# Fitting an antibody to an HxlR-type helix-turn-helix protein

How does an antibody grip a surface where arginines lie beside small nonpolar patches? Burying a charge costs favorable contacts with water, so a binder must balance polar partners against close packing. That is the problem posed by this site on an HTH hxlR-type domain-containing protein from Bacteroidota.

Target sequence: MKNSEERPAICPIVKTMRYIGGKWKPIILARIEPGNVRFGRLTVQIPDISRKILTQQLKELEADGLILRHSYNEKPPRVEYELSAVGKTLIPVLTAMNEWATTLDDVK

Starting antibody Fv: VH: QVQLVQSGAEVKKPGSSVKVSCKASGYSFDDSEINWVRQAPGQGLEYLGIIILVDIEINYNEKFKGRVTITADKSTSTAYMELSSLRSEDTAVYYCARRQLGTGSGSESRYVWGQGTMVTVSS VL: DVVMTQSPLSLPVTLGQPASISCRSSQSLLYDDGDNFLYWFQQRPGQSPRRLIYQGSNRDSGVPDRFSGSGSGTDFTLKISRVEAEDVGVYYCMQTLGMSNTFGQGTKLEIK

All structures and binding changes here are computed predictions, not measurements. Antibody residues carry the label VH or VL, and unlabelled residues belong to the target. Numbering runs sequentially along each chain. Each mutant is compared with the baseline, the best design so far.

## The heavy-chain loops and their light-chain neighbors

If the VH G104S mutant were made, would it lose grip on the target? Prediction: yes, its grip loosens greatly. In the baseline, VH G104 in CDR-H3 makes a backbone-to-backbone hydrogen bond with D48. The mutant cannot be placed reliably. Glycine may allow a backbone shape or close approach that serine cannot match.

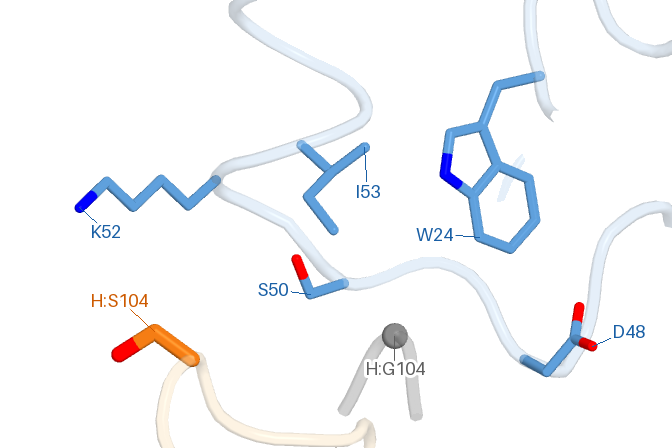
VH G104S overlaid on the baseline pose near target W24, D48, S50, K52 and I53, with the old residue gray, the new orange and the target blue. The close-ups each come from a single predicted structure, whose polar contacts are dashed; the description keeps to bonds found in a majority of the models.

Before we order VH V54D/VL Y31K, does it hurt binding? Prediction: yes, binding suffers badly. VH V54 rests against F39 and R51, while VL Y31 lies against P47 and hydrogen-bonds to D48. No dependable pose emerges for the mutant. Both mutations put charge where there was packing, and either could be responsible.

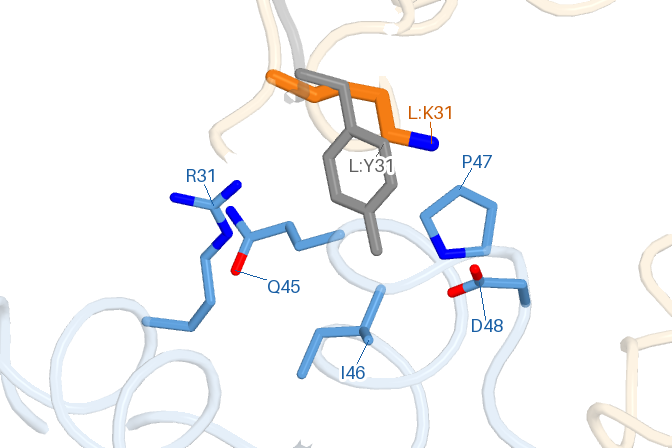
VL Y31K overlaid on the baseline pose, with target R31, Q45, I46, P47 and D48.

If we make VH I52Y/G102M, do we lose affinity? Prediction: yes, affinity falls steeply. VH I52 fits against G40 and V44, and VH G102 skims the stretch from P47 to R51. The mutant's placement is uncertain. Both replacements are larger, so crowding at either position is plausible.

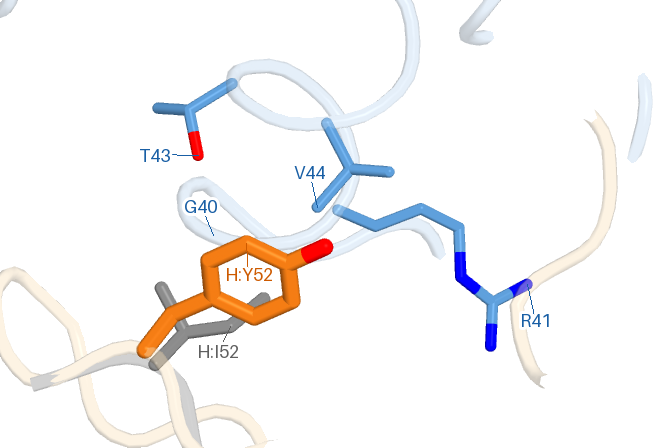
VH I52Y overlaid on the baseline pose, with target G40, R41, T43 and V44.

Would VH E33Q/VL L97K loosen the antibody's hold? Prediction: no, its hold tightens. VH Q33 keeps the glutamate's hydrogen bond to T43 and adds packing against V44. VL L97 only grazes Q45, whereas VL K97 bonds to it through the backbone. VH E108 also gains contact with P47.

A neutral amide may sit more easily than a carboxylate beside nonpolar V44, but neither mutation is tested alone. Both enter the baseline.

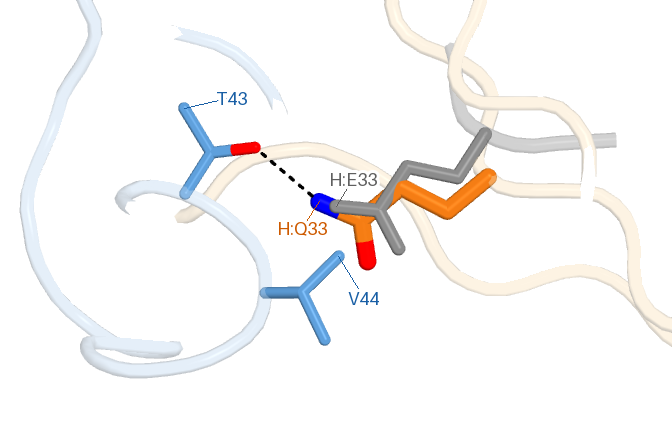
VH E33Q with target T43 and V44.

Does VH E57D hurt binding? Prediction: yes, severely. VH E57 in CDR-H2 lies along R38 and hydrogen-bonds to the backbone of R41. Aspartate still touches R38 but trades that bond for a salt bridge with R41. Being one carbon shorter, it probably cannot reach the backbone, and the charge pair appears a poor substitute.

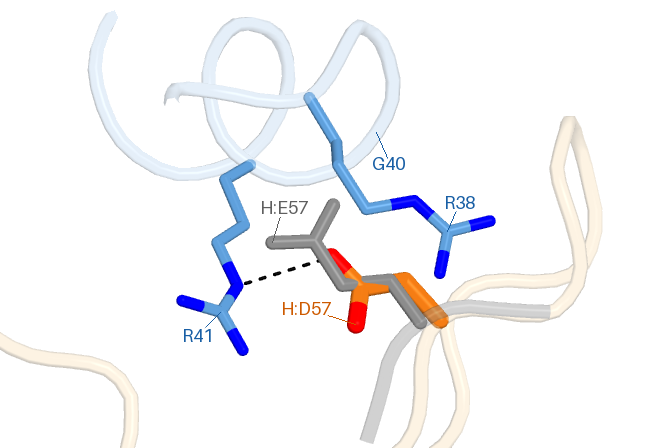
VH E57D with target R38, G40 and R41.

## CDR-L1 and the tip of CDR-H3

If we make VL D32A, do we lose affinity? Prediction: no, we gain it. The aspartate only brushes A30 and N98, while alanine settles against I91. Elsewhere, VH L101 gains contact with V44, VL Y31 meets P34, and the VL K97 backbone bonds to R41. Hydrogen bonds from VH Q33 to T43 and VH G102 to I49 disappear.

A methyl group likely suits this nonpolar helical patch better than a charge does. VL D32A is carried forward.

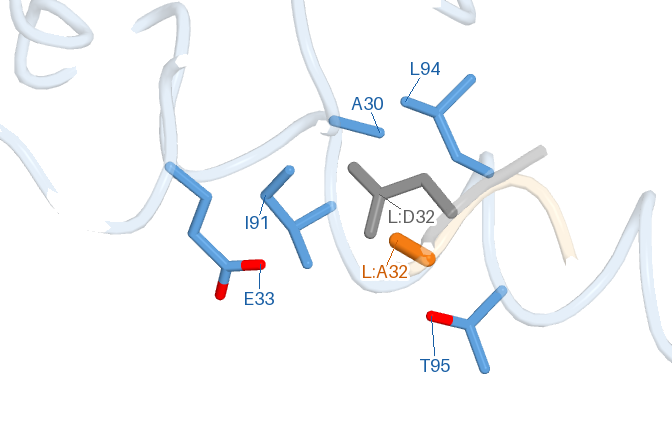
VL D32A, the earlier binder overlaid on the new pose, with target A30, E33, I91, L94 and T95.

Would a VH T103I mutant lose grip? Prediction: no, its grip stays about the same. Threonine scarcely reaches P47 and I49, and isoleucine makes no lasting contact, so this side chain seems to contribute little. The baseline keeps threonine.

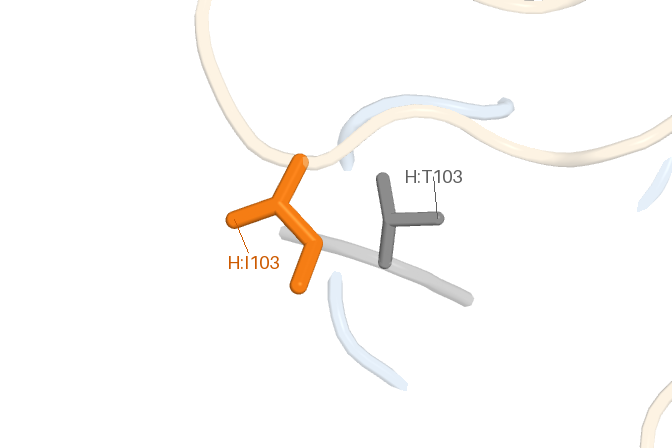
VH T103I, the earlier binder overlaid on the new pose, with no target residue close enough to draw.

Before VL D35I goes on the order sheet, does it hurt binding? Prediction: no, it helps. The aspartate forms a salt bridge with R31, which isoleucine hardly touches, while the VL T96 backbone gains a hydrogen bond to R41. The local contacts do not explain the gain, though an exposed salt bridge can be worth little once the loss of hydration is paid for. VL D35I joins the baseline.

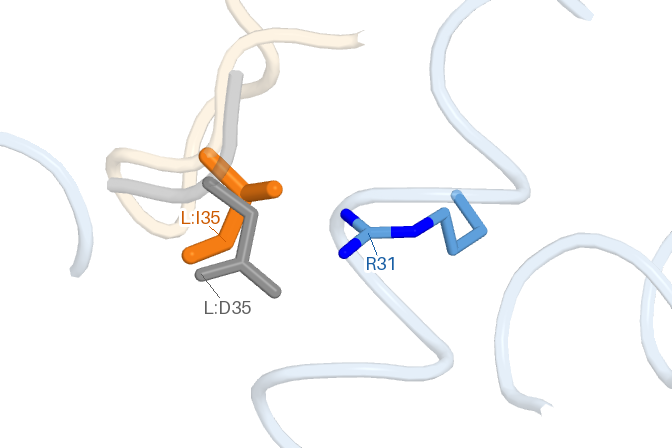
VL D35I with target R31.

## CDR-H2 and the target stretch around R38

Does VH D55V cost affinity? Prediction: yes, affinity falls. VH D55 holds R38 through a salt bridge and a backbone hydrogen bond, and also bonds to the backbone of G40. Valine instead leans on F39.

VH E57 takes over polar contacts with R38 and G40, and VH V54 swaps its F39 packing for a backbone bond to R51. However, the VH D31 salt bridge to R51 and the VL K97 bond to R41 are lost. The rearrangement apparently fails to replace the aspartate's network, and VH D55 stays.

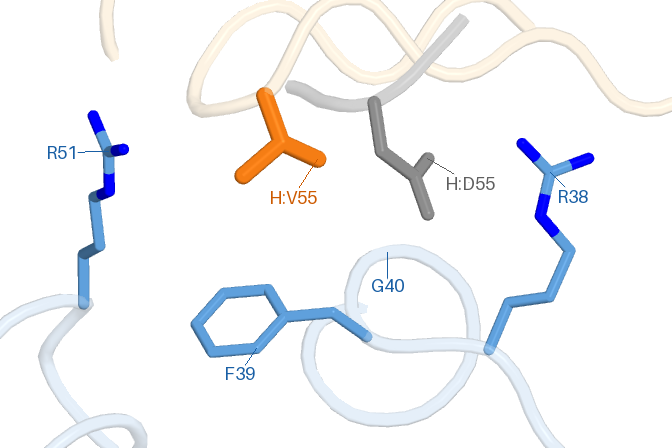
VH D55V with target R38, F39, G40 and R51.

If VH E57I/VL G34V were made, would its grip loosen? Prediction: yes, sharply. The antibody adopts a different pose. VH position 57 leaves R38 and the R41 backbone for a glancing contact with A85, and VL position 34 goes from grazing N98 to grazing R31. Losing the glutamate's hydrogen bond would fit the VH E57D result, but the valine may also contribute.

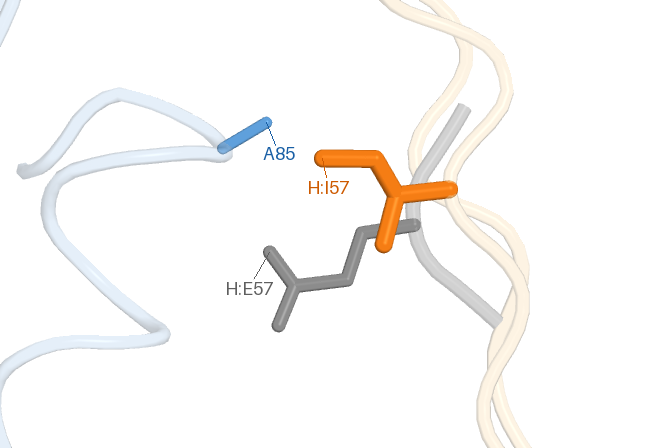
VH E57I, the earlier binder overlaid on the new pose, with target A85.

## CDR-L1 against the target helices

Would VH T103H/VL A32H hurt binding? Prediction: yes, binding suffers. VH H103, like threonine, only skirts P47 and D48. VL H32 keeps alanine's contact with I91, exchanges A30 for E33 and hydrogen-bonds to T95, while VH Q33 loses its packing on V44. The larger ring at VL position 32 may nudge the interface, although the two effects cannot be separated.

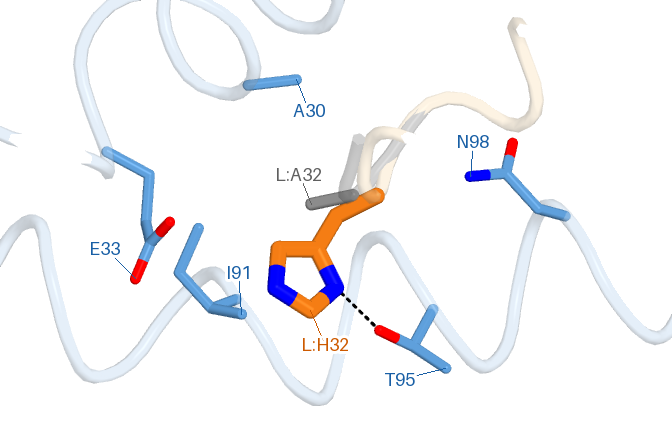
VL A32H with target A30, E33, I91, T95 and N98.

If we make VL F37Y, do we lose affinity? Prediction: yes, a great deal. Both rings lie against R31 and Q45, and tyrosine adds a hydrogen bond to R31. VH E57 gains a salt bridge with R38, but VL T96 loses its backbone bond to R41. These changes do not readily explain so large a drop. Perhaps the hydroxyl is costly to accommodate.

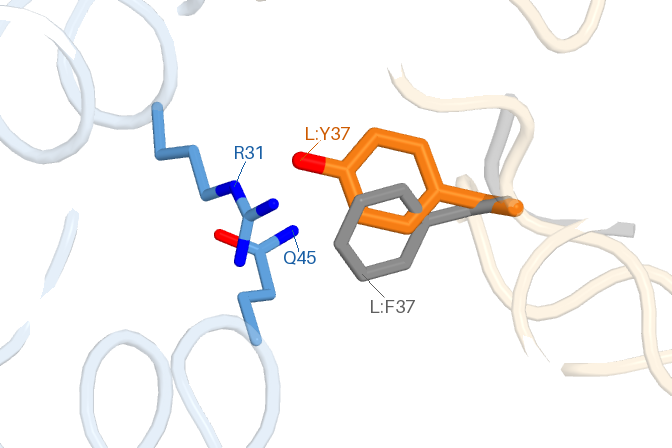
VL F37Y with target R31 and Q45.

Would VL G34L weaken the grip? Prediction: yes, greatly. Glycine is only just in touch with N98, whereas leucine presses against N98 and E99. The added contact may come at the expense of a loop shape that needs glycine, which would also fit the mutant containing VL G34V.

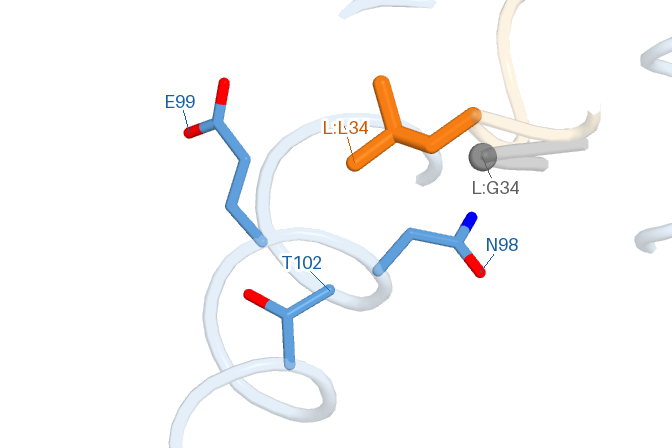
VL G34L with target N98, E99 and T102.

Before we order VL Y31L, does it hurt binding? Prediction: yes, binding weakens. In this baseline, tyrosine spans A30, R31 and P34 and hydrogen-bonds to Q45. Leucine retains only the R31 contact, probably because it lacks both the broad ring and the hydroxyl. The baseline keeps tyrosine.

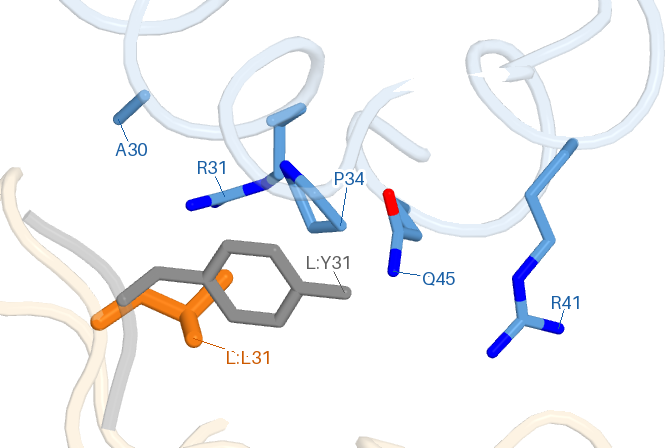
VL Y31L with target A30, R31, P34, R41 and Q45.

## The whole interface

The best design combines VH E33Q with VL D32A/D35I/L97K. Its predicted binding is far better than the start's, and its interface is modelled with confidence.

Final sequence: VH: QVQLVQSGAEVKKPGSSVKVSCKASGYSFDDSQINWVRQAPGQGLEYLGIIILVDIEINYNEKFKGRVTITADKSTSTAYMELSSLRSEDTAVYYCARRQLGTGSGSESRYVWGQGTMVTVSS VL: DVVMTQSPLSLPVTLGQPASISCRSSQSLLYADGINFLYWFQQRPGQSPRRLIYQGSNRDSGVPDRFSGSGSGTDFTLKISRVEAEDVGVYYCMQTKGMSNTFGQGTKLEIK

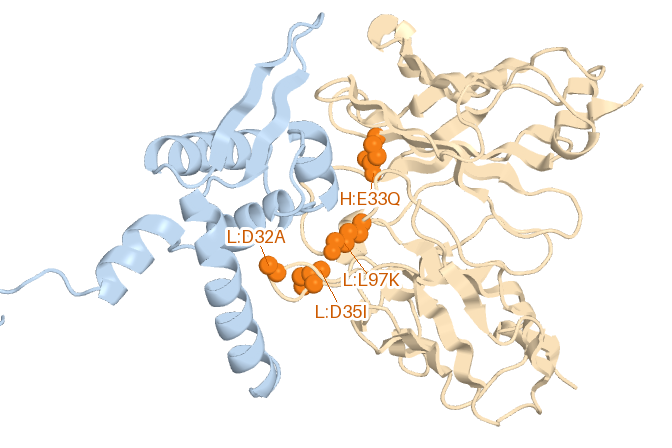
The final complex, with the target pale blue, the antibody pale orange and the side chains that differ from the start as orange spheres.

On VH, the predictions favor acids with well-placed partners: VH D31 at R51, VH D55 at R38 and G40, and VH E57 long enough to reach the R41 backbone. Nonpolar VH I52, VH V54 and VH L101 cover the surface from F39 to V44. VH Q33 also meets V44, though its benefit is seen only together with VL K97.

On VL, they favor tyrosine at position 31 and phenylalanine at 37 against R31 and Q45, a small nonpolar residue at 32 facing A30 and I91, and isoleucine over aspartate at 35. VL D33 pairs with R31, while the backbone of VL positions 96 to 98 holds R41.

The predictions argue against replacing VH G104 or VL G34, shortening VH E57, or adding a hydroxyl to VL F37. An extra salt bridge or hydrogen bond is not enough in itself: the favored designs keep the polar anchors around R38 and R41 and place uncharged side chains against the nonpolar patches.